Reading a minibinder interface on a WXG100 target

The surface covered by the binder runs along two helices of the target and takes in the loop between them. It mixes aliphatic and aromatic side chains with polar and charged ones. The target is a WXG100 family type VII secretion target protein from Brevibacterium, possibly one domain of it, and the binder is a helical miniprotein of 76 residues.

Target sequence: MDTSFEIAIKEWMHIADTLRTHGHQTSNLQGVAWHSISADAFKRDVEARATDFHTAASLAERVSHALAVHGQAVEAVSKVVLGR

Starting binder: MSKKERKKDEKQIKKLEKKYKKTKHPTKKRMLKAGIDFLKYYIAAYDASDPEEFKKVWGKIPESQDIFLDAVKELA

Predicted starting complex, target first:
């Protein structure tokens, strides 16, 4: 596999991991409950924000996977062309 | 937040700051800056001493999130 594809694949998985971590951290803030804050409205806002991080993490994973598939196809074509 | 968890988050901030300084791609720099800012606001929110301090810090988390997610979409 081309080294530039390997680097990009790993970068996108790191982005996905960071987004998931941020999603979990956002959800953890639900544990900081304050009586003067509406518990239901705050929890819904936190959950929406955490979901947005997880949705973006899935996008980053799909990009990483697409890069992996593309790199394998390029490698296979290169073997055929160079090995003829 | 435990002392162990805080040290882990502070270590991640240092890692991201190191990457930020090395990265020249404007969109990647913007994404890294947003991730660093989110972690700082997350720690500050957890450490807030009263509800008004918490509300102020929480209000900044969506701003850093929006920048992060916009940068991810731009790179994708």
């Amino acid at each position: 596999m081309d080294t530039s594809f390997e680097i990009a694949i790993k970068e996108w998985m790191h982005i996905a991991d960071t987004l998931r971590t941020h999603g979990h951290q956002t959800s953890n803030l639900q544990g900081v409950a304050w009586h003067s804050i509406s518990a239901d409205a705050f929890k819904r806002d936190v959950e929406a924000r955490a979901t947005d991080f997880h949705t973006a993490a899935s996008l980053a994973e799909r990009v990483s996977h697409a890069l992996a598939v593309h790199g394998q196809a390029v490698e296979a074509v290169s073997k055929v062309v160079l090995g003829r | 937040m435990s002392k162990k968890e805080r040290k882990k988050d502070e270590k991640q901030i240092k890692k991201l700051e190191k990457k930020y300084k090395k990265t020249k791609h404007p969109t990647k720099k913007r994404m890294l800056k947003a991730g660093i800012d989110f972690l700082k606001y997350y720690i500050a929110a957890y450490d807030a001493s009263d509800p008004e301090e918490f509300k102020k810090v929480w209000g900044k988390i969506p701003e850093s999130q929006d920048i992060f997610l916009d940068a991810v979409k731009e790179l994708a």

All structures and binding effects described here are computed, not measured.

At the start, the binder's second helix lays F38, L39 and Y42 along target H22, Q25 and L29. Its third helix runs from P51 and F54, at the target loop, through W58, Q65 and F68 to L75, beside target W12. Each round changes the running best and is compared with it. Changes always refer to binder residues.

Round 1 makes A45V/D50H/I61F and scores far below the starting design. No reliable pose emerges, so the new contacts cannot be read. Beforehand, binder A45 rests on target L29, I61 only grazes that leucine, and loop residue D50 grazes target W34. Enlarging two side chains near L29 may crowd the site, but the three changes cannot be separated.

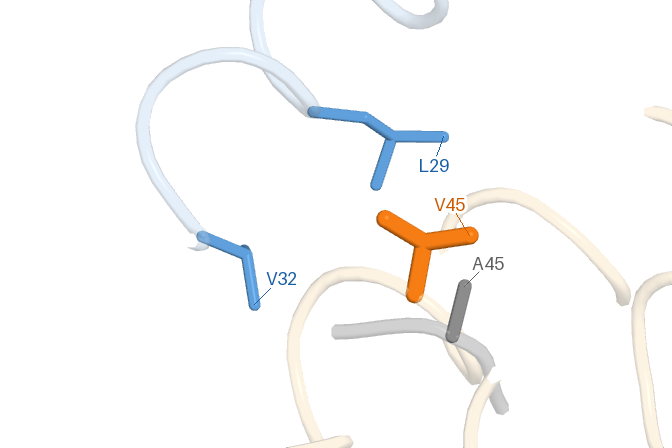
A45V near target L29 and V32, with the variant laid onto the earlier pose; in the close-ups, old side chains are gray, new ones orange and target residues blue. In every panel, a dashed line is a polar contact in that particular model; the discussion ignores those that don't recur across predictions.

Round 2, D9E/P51D, gives a better predicted binder. In the binder's first helix, E9 keeps the hydrogen bond that D9 makes to target Q25. At the start of the third helix, proline's packing on target W34 gives way to aspartate's hydrogen bonds with target H35 and S36, including the S36 backbone. Binder Y46 also gains contact with target L29. A carboxylate plausibly suits the loop's polar groups, though either change could supply the gain. Both enter the running best.

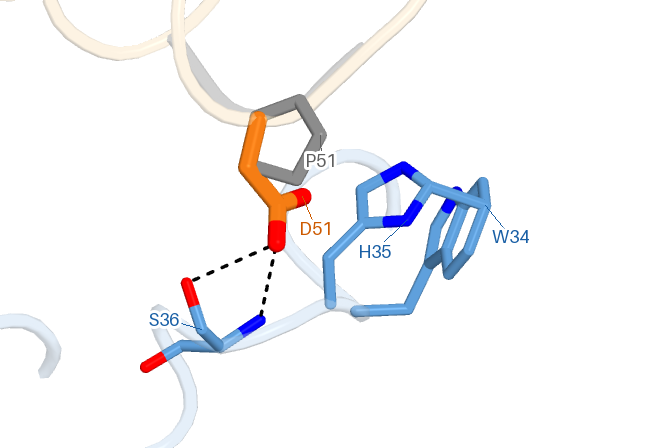
P51D beside target W34, H35 and S36.

With K28V/F68N/L75E, round 3 is expected to be a much weaker binder. In the second helix, V28 packs on target E11, W12 and I15 but loses the lysine's salt bridge to E11. N68 touches only target L19, where phenylalanine also covers T18 and H22, and E75 brings a charge against target W12 and V63. The pose shifts, and binder F54, Q65 and L69 lose contacts too. Polar groups on greasy surface are a plausible cause, but no single change is isolated.

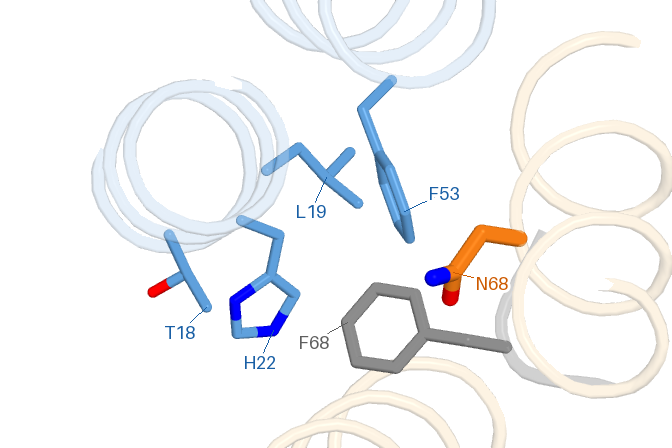
F68N among target T18, L19, H22 and F53.

Round 4 tries L69M alone, which is computed to be unfavorable. Methionine keeps the leucine's packing on target D52 and F53 and even reaches A56, so the contacts do not explain the drop. Perhaps the branched, less flexible leucine fits better. Touching more of the target is no guarantee of improvement.

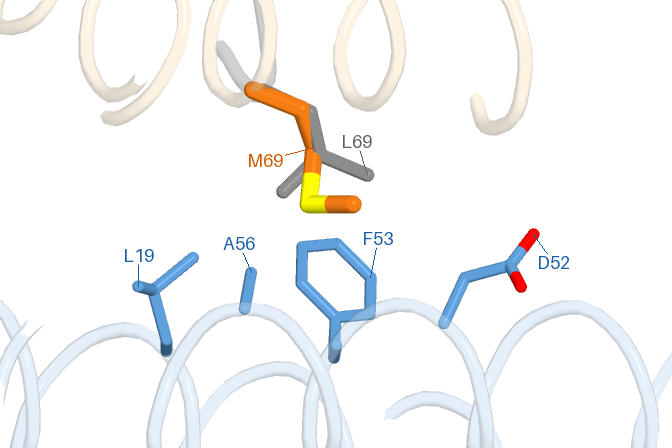
L69M with target L19, D52, F53 and A56.

A45G/D66N, in round 5, scores below the running best. Without alanine's methyl group, binder position 45 only brushes target L29 and V32. In the third helix, the salt bridge from D66 to target R49 becomes a hydrogen bond from neutral asparagine. Binder Y46 picks up target N28, but the lost packing, the lost charge or glycine's low helix propensity may outweigh that.

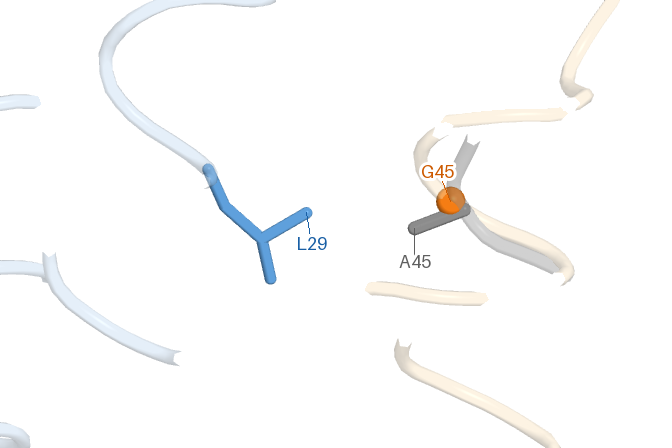
A45G next to target L29.

Round 6 introduces L39I and yields a poorer predicted binder. Both isomers pack on target H22, yet binder Y46 loses target L29, and binder W58 loses target T26 and R49. Isoleucine branches right beside the backbone, which may nudge the second helix and loosen packing farther away.

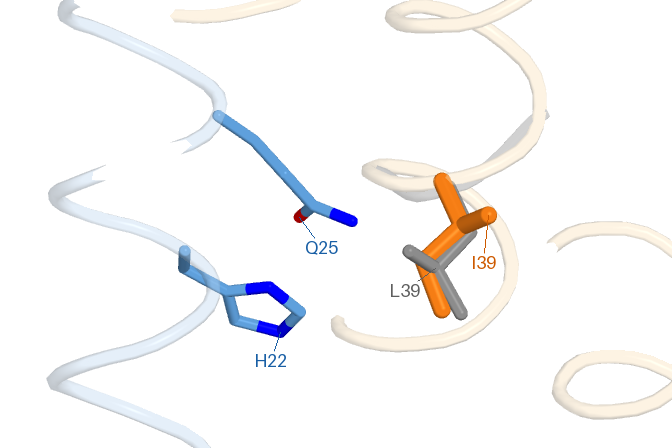
L39I beside target H22 and Q25.

In round 7, P62E/Q65L is expected to weaken binding. Binder Q65 hydrogen-bonds to the side chain and backbone of target R49 and packs on R49 and F53, whereas leucine keeps only the F53 contact. E62 replaces proline's packing on R49 with a backbone hydrogen bond and forms no salt bridge. Binder Y42 gains a hydrogen bond to target N28, while binder L39 and A45 lose their packing. Removing the glutamine's amide is a likely cost, though it is not tested alone.

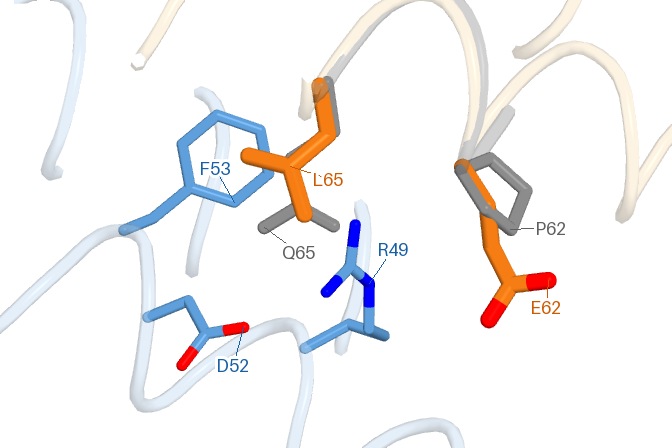
Q65L and P62E around target R49, D52 and F53.

Round 8, D51E/L75Q, scores level with the running best. The longer E51 still hydrogen-bonds to target S36 and packs on W34, S36 and I37, giving up H35. Q75 lies against target W12 just as leucine does. Both ends of the third helix seem to allow some variation, and neither change is kept.

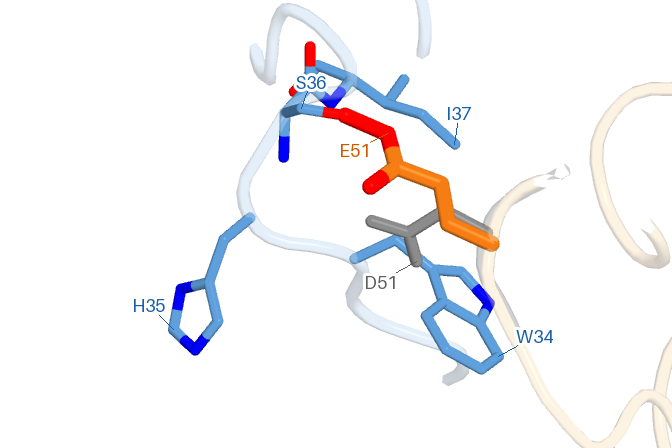
D51E at the target loop residues W34, H35, S36 and I37.

F68M is the only change in round 9, and it is computed to be favorable. Methionine stays on target L19 and H22 but lets go of T18. A flexible, nonpolar chain may settle between these residues more easily than a rigid ring, while offering greasy surface that the asparagine of round 3 lacks. The running best now carries D9E/P51D/F68M.

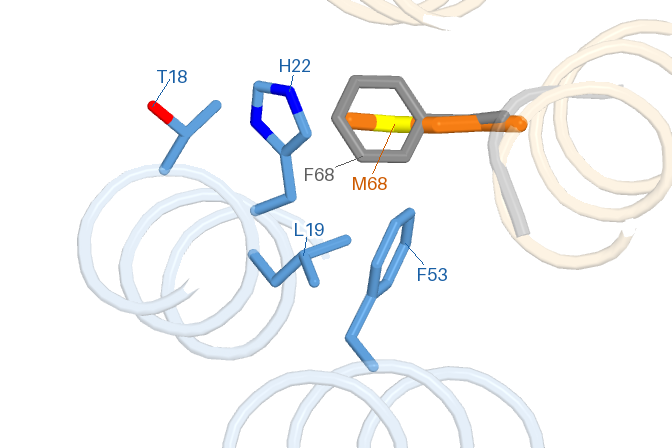
F68M among target T18, L19, H22 and F53.

Round 10 reverses a charge with K55E, and predicted binding is about the same. Either residue packs on target I37, and binder D51 adds packing on target S36. The contact at position 55 probably uses the side chain's hydrocarbon stem, leaving the charged tip unimportant. Lysine stays.

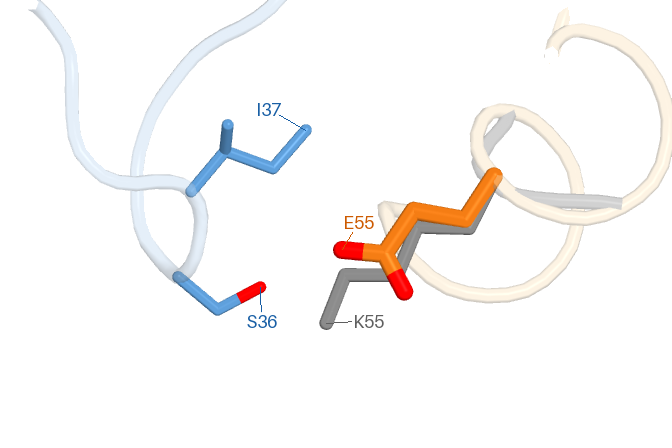
K55E near target S36 and I37.

L39M, in round 11, is neither a better nor a poorer predicted binder. Methionine preserves the packing on target H22, and binder D51 again gains contact with target S36. The losses seen with isoleucine do not recur, which fits the idea that branching near the backbone is the difficulty. The change is not retained.

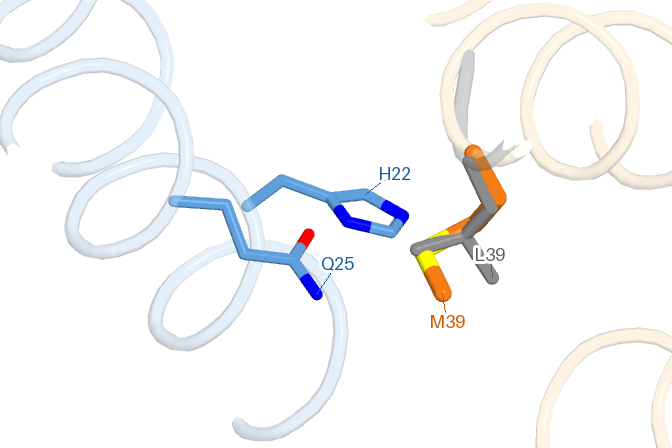
L39M beside target H22 and Q25.

Round 12 pairs S49D/P62S and scores about even with the running best. Binder loop position 49 only skims target W34 with either side chain. S62 trades packing on target R49 for a backbone hydrogen bond to it. Binder Q65 gains a hydrogen bond to target T26 but loses the one to the R49 backbone, and binder F38 leaves target F53. These shifts may cancel, and the running best stands.

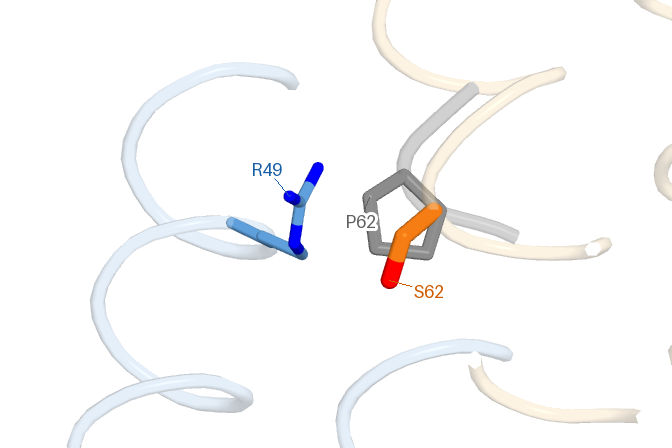
P62S next to target R49.

Round 13 makes I61K/L75V, a far poorer predicted binder. The model cannot place it with confidence, so only the old contacts are known: I61 lightly touches target L29, and L75 packs on target W12. Position 61 is also changed in round 1, hinting that this isoleucine matters more than its slight contact suggests, perhaps by supporting the binder's fold. The shorter valine at 75 could also contribute.

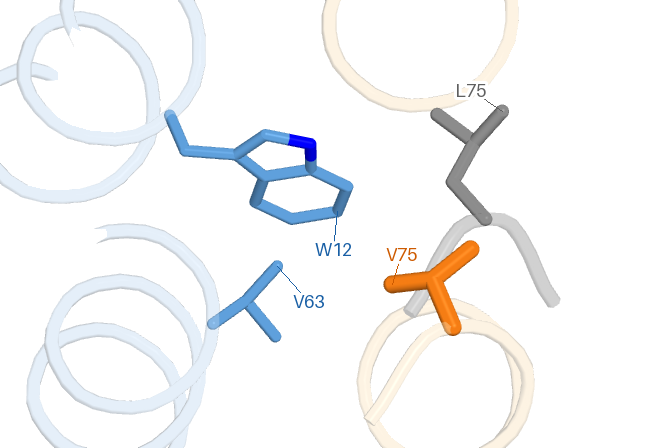
L75V with target W12 and V63.

Round 14 tests P62S by itself and is computed to be neutral. The backbone hydrogen bond to target R49 returns, along with the same shifts at binder F38 and Q65. Binder Y42 also bonds to target N28, and D51 packs on target S36. These new contacts bring no net predicted benefit, and proline remains.

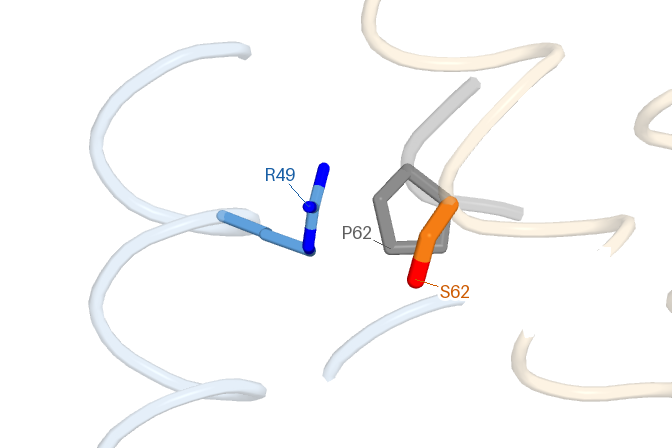
P62S, as a single change, beside target R49.

D51E alone, in round 15, is expected to bind about as well as the running best. In the running best's current model, D51 packs on target W34 and hydrogen-bonds to the side chain and backbone of S36. Glutamate keeps all this, adds packing on S36 and reaches the backbone of target I37. The loop apparently accommodates either length, and aspartate is kept.

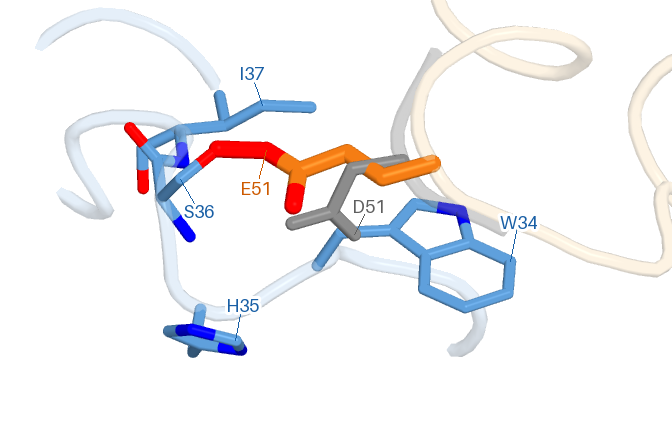
D51E, as a single change, with target W34, H35, S36 and I37.

Round 16 combines Y42F/D50E/L69F and scores far below the running best. There is no trustworthy pose to inspect. Binder Y42, which packs on target Q25 and L29, loses its hydroxyl, while D50, at the fringe of target W34, grows longer. A bulky ring replaces binder L69 against target D52 and F53. Crowding there would fit the methionine result of round 4, but the cause remains unresolved.

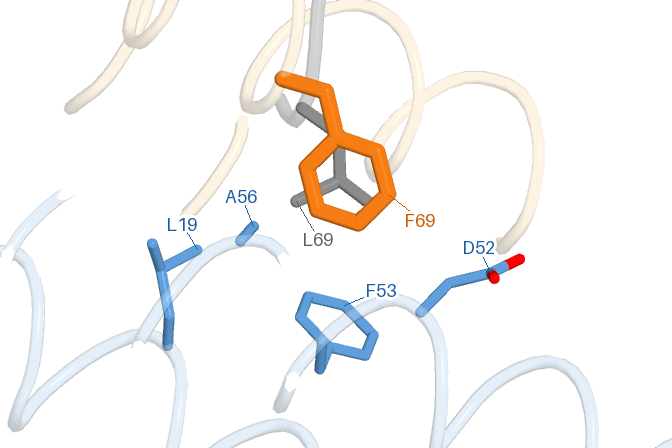
L69F with target L19, D52, F53 and A56.

With L39R/D51P/P62A, round 17 is expected to be a stronger binder. R39 packs on target H22, plausibly through a long stem that, like methionine's, is unbranched near the backbone. The restored P51 gives up the loop hydrogen bonds and packs on target W34 and S36, so aspartate is evidently not essential. A62 both packs on target R49 and makes the backbone hydrogen bond, a combination that proline, glutamate and serine do not show. Binder Y42 gains a hydrogen bond to target N28. The credit cannot be divided, and all three changes enter the running best.

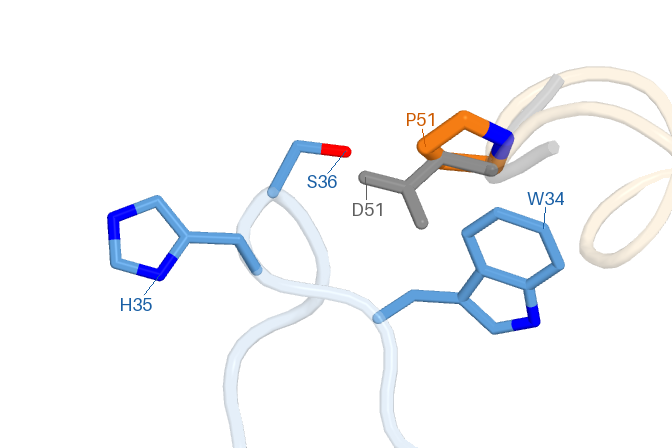
D51P beside target W34, H35 and S36.

Round 18, K73R, leaves predicted binding essentially unchanged. Near the end of the third helix, both basic side chains make only glancing contact with target L59, although binder L69 now reaches target A56. A conservative swap at the rim probably has little to act on, and it is not adopted.

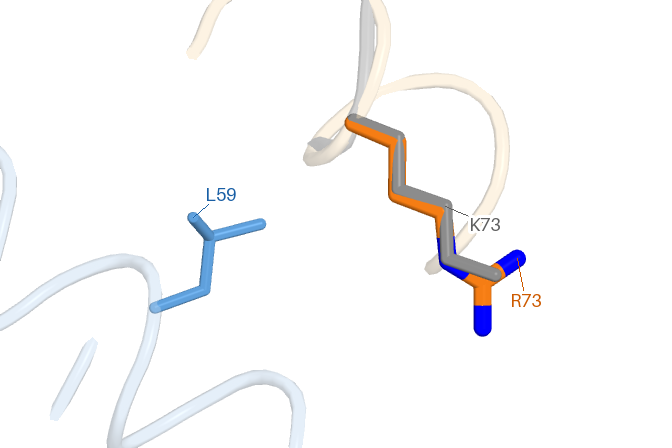
K73R near target L59.

Round 19 makes F38L/S49G, which is computed to be unfavorable. Binder F38 spans target H22, Q25 and F53, while leucine reaches only H22. G49 remains peripheral to target W34. Binder Y42 switches its hydrogen bond from target N28 to H22 and Q65 gains one to target T26, but binder R39 loses target H22 and W58 loses T26. The missing ring is the likelier cause, though glycine may also loosen the binder's loop.

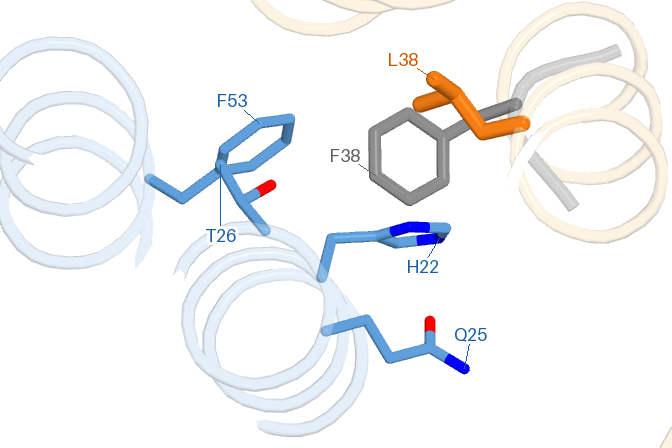
F38L among target H22, Q25, T26 and F53.

The best design overall comes from round 17. It differs from the start by D9E/L39R/P62A/F68M, with position 51 back at proline. It scores far above the starting design, and its interface is predicted with confidence.

Final binder: MSKKERKKEEKQIKKLEKKYKKTKHPTKKRMLKAGIDFRKYYIAAYDASDPEEFKKVWGKIAESQDIMLDAVKELA

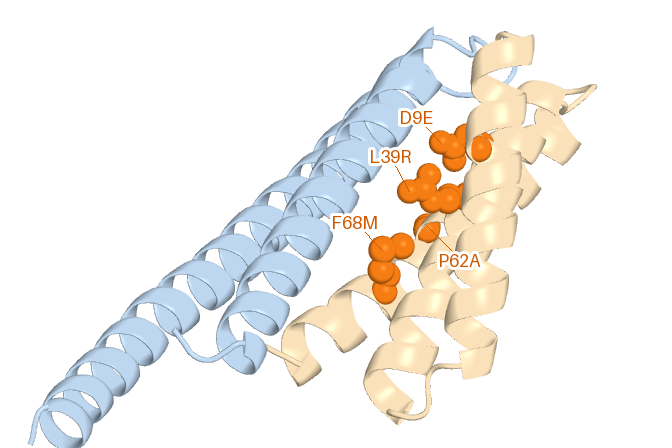
The final complex, with the target pale blue, the binder pale orange and the side chains that differ from the start as orange spheres.

For this target, the predictions favor an aromatic core with well-placed polar partners. Binder W58 packs on target T26, L29, F42, D45, V46 and R49 and hydrogen-bonds to D45, while binder F54 covers target V32, W34, I37 and F42. Neither is varied, so their importance is inferred from contacts. Rings at binder 38, 42 and 46 cover the stretch from target H22 to V32. Around target R49, the favored binder residues are alanine at 62, glutamine at 65 and aspartate at 66.

Elsewhere on the binder, the predictions favor methionine at 68, against target H22 and F53 in the final model, and leucine at 69. Position 39 accepts leucine, methionine or arginine, and glutamate at 9 keeps the hydrogen bond to target Q25. Positions 51, 55 and 73 allow some choice. The clearest changes to avoid are isoleucine at 39 and methionine at 69. Combined changes also argue, less firmly, against shrinking F38, replacing A45 or I61, making 68 polar, enlarging 69, or removing the polar groups that engage target R49.